# A two-helix minibinder against an archaeal phosphatase domain

The target is the Phosphotyrosine protein phosphatase I domain-containing protein from Archaea, possibly one domain of it.

Target sequence: MNVLFICNQNKNRSKLAEHLFQDKFNARSAGLYNGKPLSKKQLSWADVVVVMDEEQRNEVEKRFPQLSVQKRILSFDIPDVYNYDNPQLKACLELKAKKFACYLS

Starting binder sequence: DAEELEKEIKKLKKEIMKLKKIYSKIRNIVLKVLKKMESGDGDPISEAKVFYLHKKLRKLQRRIEKYEIKIKELKEELKKEKA

Structure prediction before any mutation:
Amino acid sequence: MNVLFICNQNKNRSKLAEHLFQDKFNARSAGLYNGKPLSKKQLSWADVVVVMDEEQRNEVEKRFPQLSVQKRILSFDIPDVYNYDNPQLKACLELKAKKFACYLS
Amino acid sequence: DAEELEKEIKKLKKEIMKLKKIYSKIRNIVLKVLKKMESGDGDPISEAKVFYLHKKLRKLQRRIEKYEIKIKELKEELKKEKA
């Protein structure tokens, strides 16, 4: 299962998700508003796409309308208030992965 | 109480099947129009309609996801009632 985690900068939420879930599925991450924004190739690689809020979902759909209709996009709804090392971010990511487990395995 | 849980699961499964049929029909329409837009055969009326239908697909998907997650929760509760 190829899972692509997306957030704005790819520093905290999506990057930690990539690290945390390496042993459960084939995890990668990307950003929308950084120096290496999400590419069509990265999106095409994914079986499931995970964004961190509905604004990010809207942006992915705007940039890649056909691929977005073809792919399952989940929103974890985790606010941009945590640094990478914050234990609350890890806990939130693990809870959301459990909630959506039927789509991630 | 197990009978009530099984009845609710069955009801949600029926609703999911209805929503998935609608989702599939709209998804096929949207994909056909998007393919024409990429080849240059699209028109502005079809493009505006596709954006509206794309929003409908997202709404349907989120509703299906809510029901499927609820079924998982009910199945876990049902296991407790049968243990």
């Amino acid at each position: 299962m190829n899972v692509l985690f997306i957030c704005n900068q790819n520093k905290n939420r999506s990057k930690l998700a990539e690290h945390l879930f390496q042993d459960k599925f084939n995890a990668r991450s990307a950003g929308l508003y950084n120096g290496k924004p999400l590419s069509k190739k990265q999106l095409s690689w994914a079986d499931v796409v995970v964004v961190m809020d509905e604004e990010q979902r809207n942006e992915v759909e705007k940039r890649f309308p056909q691929l977005s209709v073809q792919k399952r996009i989940l929103s974890f709804d985790i606010p941009d208030v945590y640094n990478y090392d914050n234990p609350q971010l890890k806990a939130c990511l693990e809870l959301k992965a459990k909630k959506f487990a039927c789509y991630l395995s | 109480d197990a009978e009530e849980l099984e009845k609710e699961i069955k009801k949600l499964k029926k609703e999911i099947m209805k929503l998935k049929k609608i989702y599939s029909k709209i998804r096929n329409i949207v994909l056909k129009v998007l393919k024409k837009m990429e080849s240059g055969d699209g028109d502005p009326i079809s493009e505006a309609k596709v954006f509206y239908l794309h929003k409908k697909l997202r709404k349907l998907q989120r509703r299906i996801e809510k029901y499927e997650i609820k079924i998982k929760e009910l199945k876990e509760e049902l296991k407790k009632e049968k243990a």

All structures here are computed models, and whether a swap strengthens, weakens or preserves binding was likewise judged by calculation, not measured.

## Helix 1 beside P65, Q66 and V69

Problem. Two swaps are made together in the binder's helix 1: I16→A and L34→I. I16 has no steady contact with the target, while L34 packs on target P65 and Q66. How does the pair fare against the starting design?

Solution. The calculation favors the variant, which becomes the incumbent. I34 keeps the packing on P65 and Q66, and A16 still touches nothing. Nearby, binder K35 now packs on Q66, H54 reaches P65, and Q61 hydrogen-bonds to target R57. Isoleucine is as greasy as leucine but branched differently, which may suit this surface; since the swaps came together, neither can claim the gain.

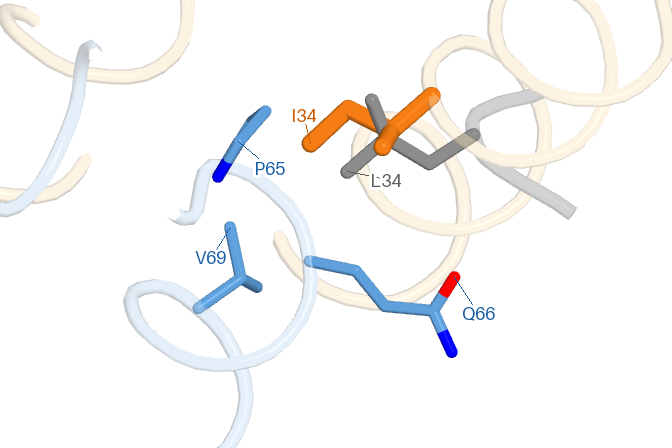
Close-up of L34→I, with the old side chain in gray, the new one in orange and target residues P65, Q66 and V69 in blue. Only one of the repeated predictions is pictured each time, with dashes for its possible hydrogen bonds; some don't hold up in repeat predictions, and the text doesn't count them.

Problem. L31, one turn before I34 on helix 1, packs on target Q66, V69 and Q70. What happens on L31→T?

Solution. This lone swap is predicted to destabilize the complex severely, so the incumbent stands. T31 only grazes V69, and K35 loses its packing on Q66. A new salt bridge between binder R62 and target D77 does not make up for it. Threonine is smaller and more polar than leucine, so the likely loss is greasy contact around V69.

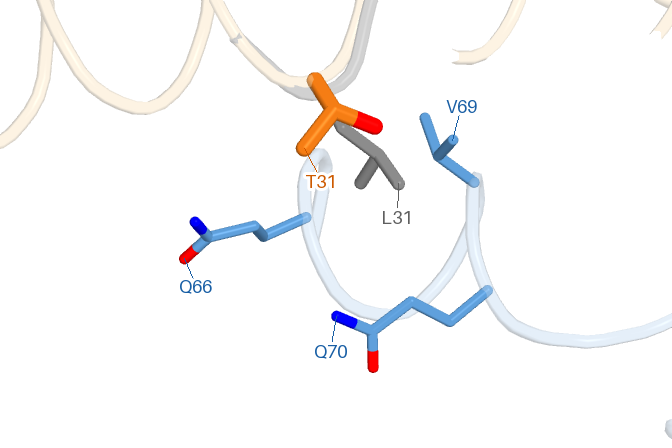
Close-up of L31→T near target residues Q66, V69 and Q70.

Problem. E8 lies near the start of helix 1, without steady target contact. Does reversing its charge, E8→K, matter?

Solution. The swap is predicted to be harmless, with no real change in binding, and it is not carried forward. K8 touches nothing on the target either. The R62 to D77 salt bridge appears here too, again without a predicted benefit.

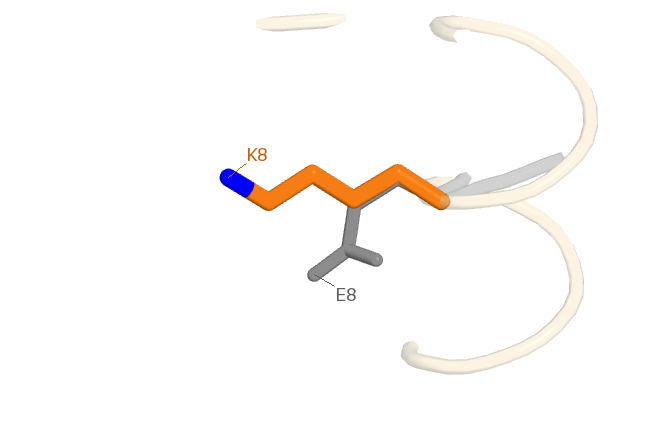
Close-up of E8→K, where no target residue is close enough to be drawn.

## Helix 2 from Y103 to the charged patch

Problem. E68 on the binder's helix 2 hydrogen-bonds to target Y103 and packs on it. The swap E68→D keeps the acid but shortens its arm. Is the shorter acid better or worse?

Solution. It is predicted to be helpful, and D68 joins the incumbent. D68 makes the same kinds of contact with Y103 as E68 did. Binder E38 also gains a hydrogen bond to target Q66, but that is on the other helix, and the contacts do not really explain the improvement.

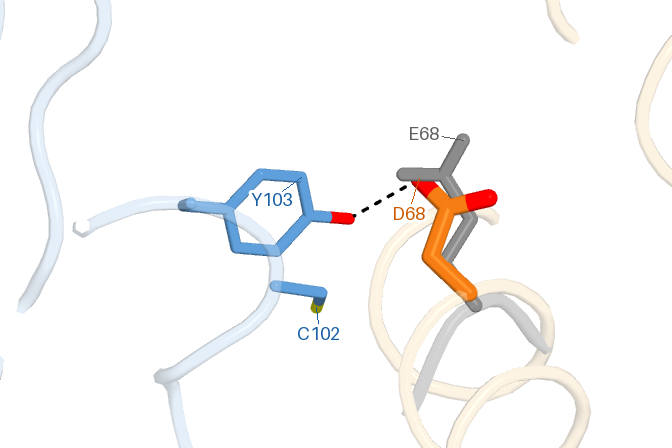
Close-up of E68→D beside target residues C102 and Y103.

Problem. R58 on helix 2 forms salt bridges with target E54 and E61, packs on R57 despite the like charge, and hydrogen-bonds to N58. D68 holds Y103 as before. The variant makes R58→Y and D68→A together. What follows?

Solution. The calculation strongly disfavors it, and the incumbent is unchanged. The model no longer places the binder reliably, so no new contacts can be read. Tyrosine has no positive charge to offer the two target acids, and alanine cannot hydrogen-bond through its side chain to Y103. Either loss could contribute; the pair does not separate them.

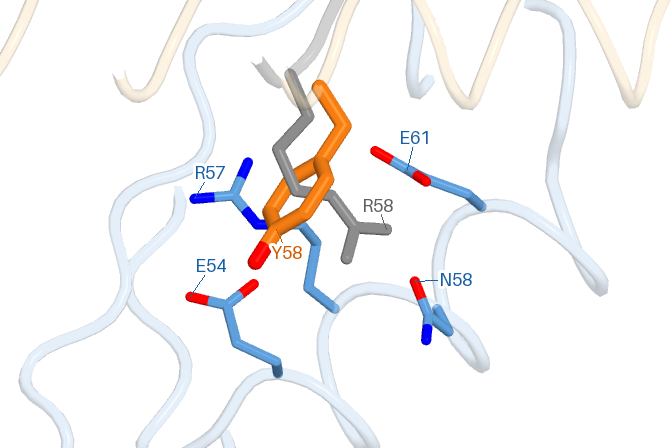
Close-up of R58→Y near target residues E54, R57, N58 and E61.

## Position 54 and the outlying positions

Problem. H54, near the start of helix 2, packs on target E61, P65 and V69, and its side chain hydrogen-bonds to the backbone of P65. M37 on helix 1 has no steady contact. The variant combines M37→R and H54→F. Does it beat the incumbent?

Solution. It does: the pair is predicted to stabilize the complex, and both swaps are kept. F54 gives up the hydrogen bond but packs on E61, P65, S68 and V69, while I34 now reaches V69 as well. R37 still makes no steady contact. A larger, greasier ring plausibly suits P65 and V69, though M37→R came along and its share is unknown.

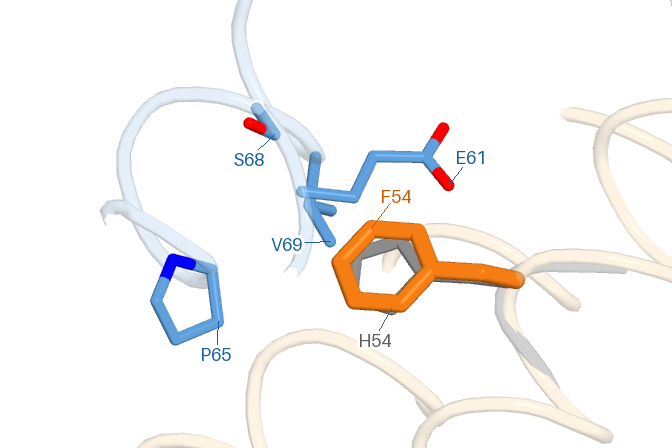
Close-up of H54→F with target residues E61, P65, S68 and V69.

Problem. K13 and E15, both on helix 1, have no steady target contact. What do K13→Q and E15→A do together?

Solution. The two are predicted to be harmless, leaving binding about level, and the incumbent stays. Neither new side chain finds the target, which fits the flat result.

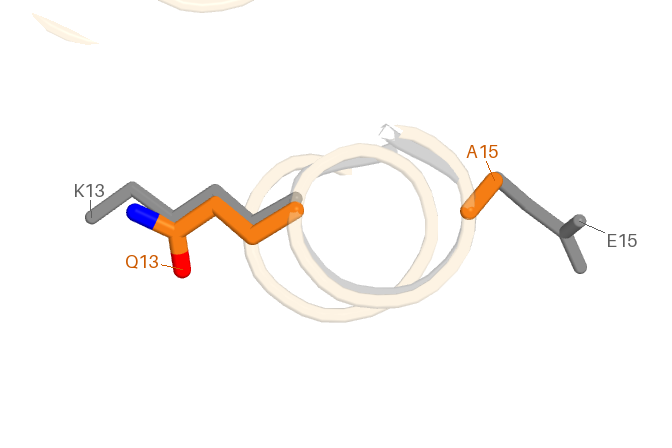
Close-up of K13→Q and E15→A, where no target residue is close enough to be drawn.

Problem. R27 on helix 1 packs on target V69; E81, near the end of helix 2, touches nothing steadily. The variant carries R27→K and E81→L. How much changes?

Solution. Very little: the calculation neither favors nor disfavors the variant, and the incumbent holds. K27 still packs on V69, although I34 loses its touch there. Lysine, like arginine, is long and positively charged, so it can plausibly stand in.

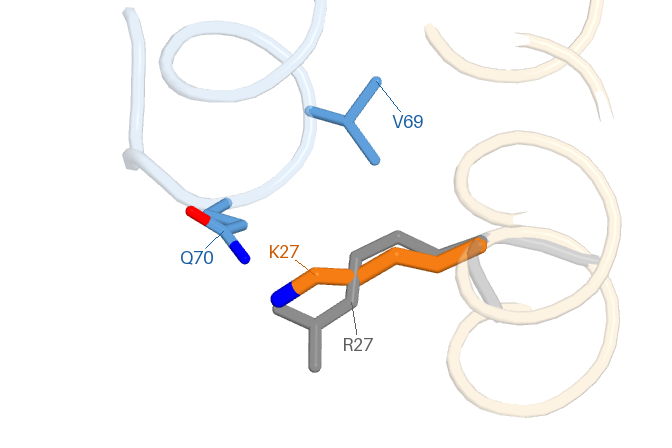
Close-up of R27→K near target residues V69 and Q70.

Problem. F54 now packs on target E61, P65, S68 and V69, and E65, further along helix 2, packs on Y103. What becomes of the complex with F54→P and E65→K?

Solution. The pair is predicted to be very harmful, and it is dropped. The binder has no dependable placement in the model, so its contacts cannot be listed. Proline takes away the aromatic ring and tends to disrupt helices, a likely problem at position 54, but the variant cannot clear E65→K of blame.

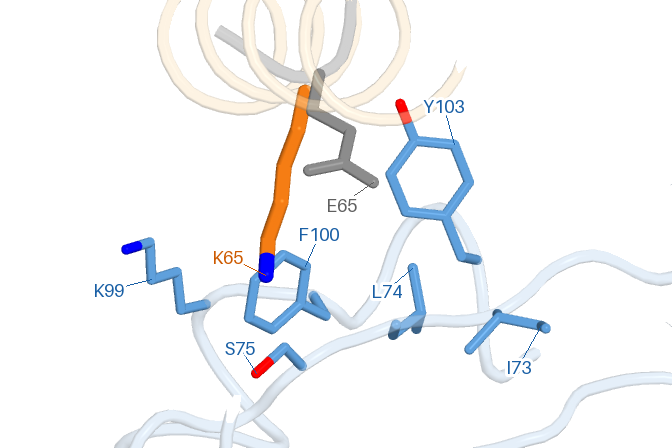
Close-up of E65→K, the variant laid onto the earlier design's pose, with target residues I73, L74, S75, K99, F100 and Y103.

## Around V69, N58 and R57

Problem. V30 on helix 1 makes only slight contact with target V69, while F51 on helix 2 packs on N58. Both are cut back, V30→A and F51→A. Is the trimmed variant weaker?

Solution. Not noticeably; the double swap is predicted to be harmless, and the incumbent remains. A30 still just reaches V69, A51 has no steady contact, and E38 loses its hydrogen bond to Q66. F51's packing on N58 therefore looks dispensable in the model.

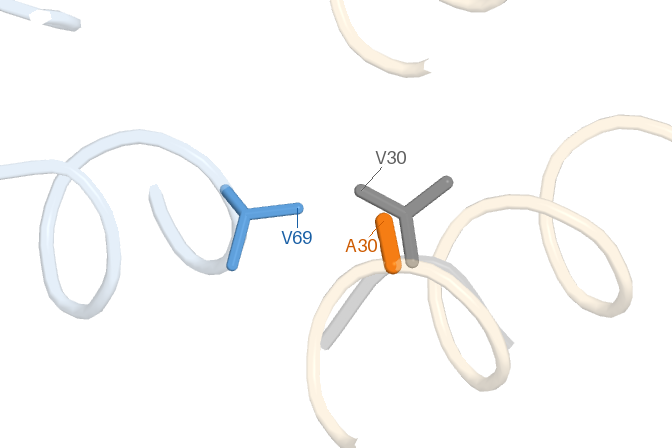
Close-up of V30→A near target residue V69.

Problem. Now V30→A is made alone, with F51 left in place. Does the answer differ?

Solution. No: binding is predicted to hold steady, and the incumbent is retained. A30 makes the same slight contact with V69. F51 loses its packing on N58 even though it was not swapped, another sign that this contact carries little weight.

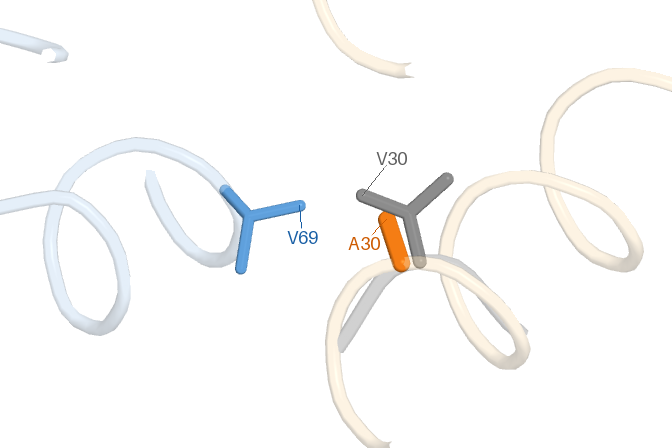
Close-up of V30→A, made alone, near target residue V69.

Problem. Q61 on helix 2 hydrogen-bonds to target R57 and, through its side chain, to the backbone of I73. The variant pairs Q61→N with R27→K, at the position that packs on V69. What does the pair do?

Solution. It is predicted to destabilize the complex greatly and is not adopted. K27 keeps V69, but N61 trades both of Q61's hydrogen bonds for one to target R72. On helix 1, I34 loses V69, while K35 and E38 lose contacts with Q66. R27→K was tolerated earlier beside E81→L, so suspicion falls on Q61→N, whose shorter side chain probably cannot keep the original bonds.

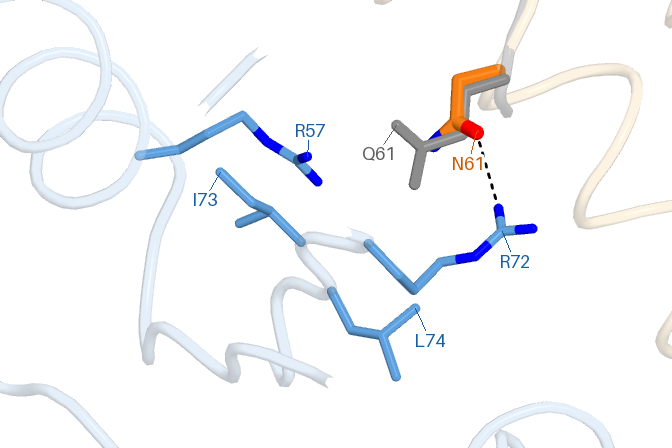
Close-up of Q61→N near target residues R57, R72, I73 and L74.

Problem. R58 still bridges target E54 and E61, packs on R57 and hydrogen-bonds to N58. E47, at the start of helix 2, barely meets K62. What do R58→Q and E47→I do together?

Solution. The calculation disfavors the pair, plainly though not drastically, and the incumbent survives. Q58 still packs on R57 and hydrogen-bonds to N58 and E61, but both salt bridges are gone, and I47 has no steady contact. Losing the positive charge beside two target acids is the likely cost, with E47→I a possible contributor.

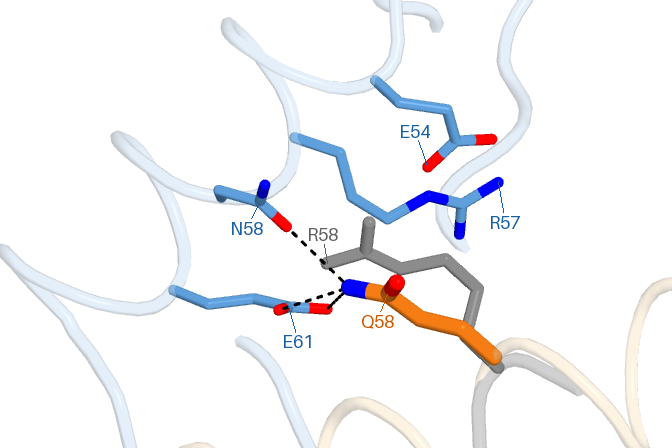
Close-up of R58→Q near target residues E54, R57, N58 and E61.

Problem. R27→K returns, this time alone. Is the swap at this V69 contact costly by itself?

Solution. It is predicted to be harmless, and the incumbent does not change. K27 packs on V69 as R27 did. This strengthens the case that Q61→N did the damage in the earlier pair.

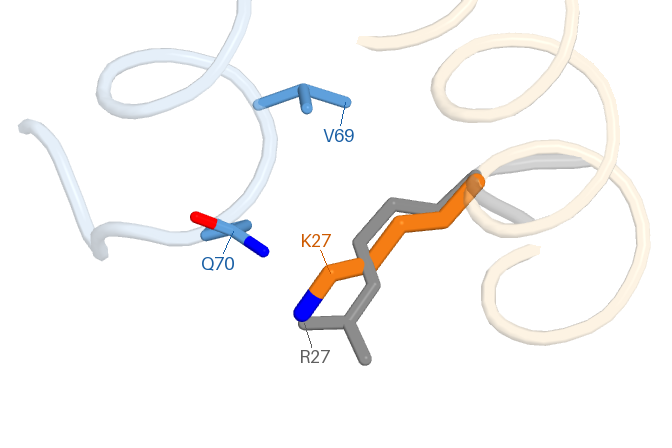
Close-up of R27→K, made alone, near target residues V69 and Q70.

Problem. K72, late on helix 2, packs on target A101 and C102; K80, further on, touches nothing steadily. What is the effect of K72→S with K80→A?

Solution. Binding is predicted to stay about the same, and neither swap is kept. S72 only brushes C102, and A80 remains free of the target. The packing by K72 seems to add little.

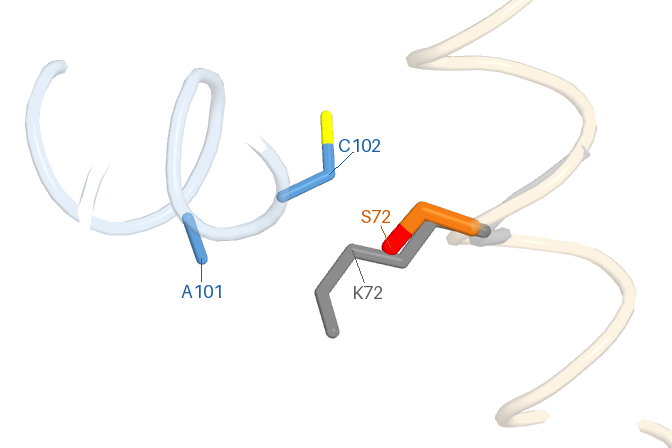
Close-up of K72→S near target residues A101 and C102.

## Back to the P65 and V69 surface

Problem. I34 packs on target P65, Q66 and V69, and F54 on E61, P65, S68 and V69. Both become polar: I34→H and F54→N. How does the variant rank?

Solution. Far below the incumbent, which stays: the pair is predicted to be strongly harmful. H34 keeps P65 and Q66 but loses V69, and N54 merely skims V69. Polar side chains probably pay poorly for the lost greasy packing, though the two swaps are not separated.

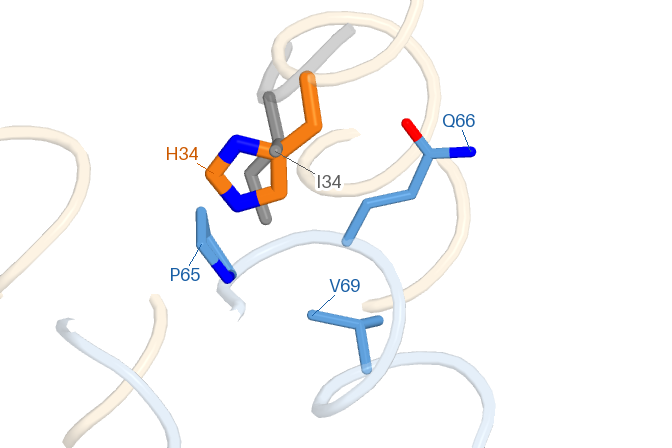
Close-up of I34→H near target residues P65, Q66 and V69.

Problem. F54→N appears again, now with E38→N on helix 1. E38 hydrogen-bonds to target Q66 and packs on it. Does keeping I34 rescue the variant?

Solution. No, the complex is again predicted to be heavily destabilized, and the incumbent holds. N38 keeps the hydrogen bond to Q66 but not the packing, N54 has only a faint contact with V69, and I34 loses V69 although it was not swapped. F54→N is common to both failures, which makes it the leading suspect without proving it.

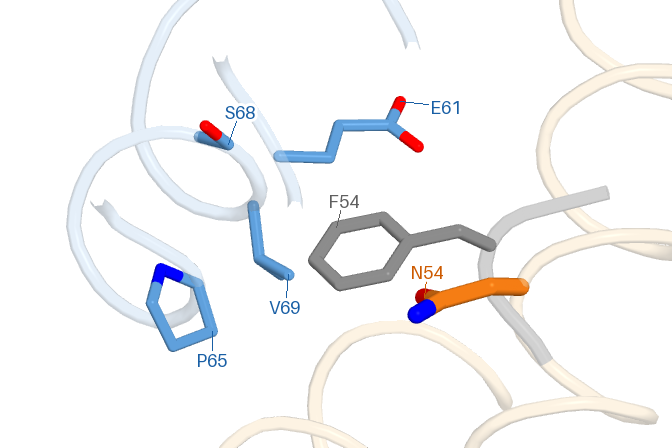
Close-up of F54→N near target residues E61, P65, S68 and V69.

## The best design and what the target wants

The overall best is the incumbent carrying I16→A, L34→I, M37→R, H54→F and E68→D. It is predicted to bind far better than the starting design, through a confidently modelled interface.

Final binder sequence: DAEELEKEIKKLKKEAMKLKKIYSKIRNIVLKVIKKRESGDGDPISEAKVFYLFKKLRKLQRRIEKYDIKIKELKEELKKEKA

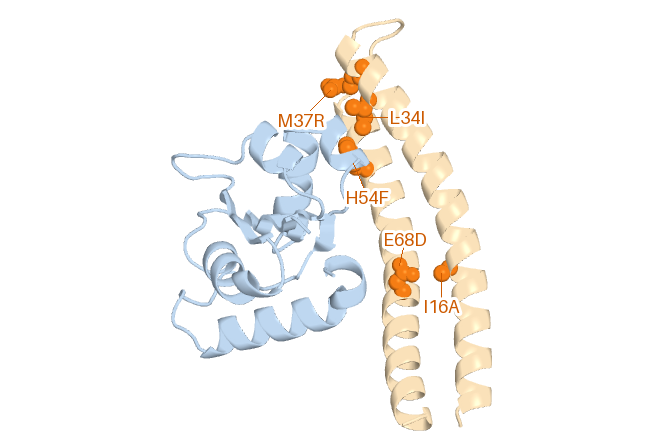
The whole final complex, with the target in pale blue, the binder in pale orange and the side chains that differ from the start as orange spheres.

The predictions favor a greasy core against target P65 and V69. Position 31 is the clearest case: it wants a leucine-like side chain, and threonine alone is very costly. Position 54 appears to want an aromatic ring; asparagine and proline each appear only in variants that do badly, always beside another swap. Isoleucine suits position 34, while histidine is doubtful there.

Around that core, the target asks for matched polar groups. Position 58 seems to need a positive charge facing target E54 and E61, since both variants without it fare worse, though each had a partner swap. Position 61 favors glutamine over the shorter asparagine. At position 68 a short acid facing Y103 is preferred to the longer one, for reasons the contacts leave open.

Other positions are forgiving. Position 27 accepts arginine or lysine against V69, position 30 accepts alanine, and trimming 51 or 72 appears to cost little. The swaps to avoid, on these predictions, are those that put small or polar side chains against V69 or remove the positive charge beside E54 and E61.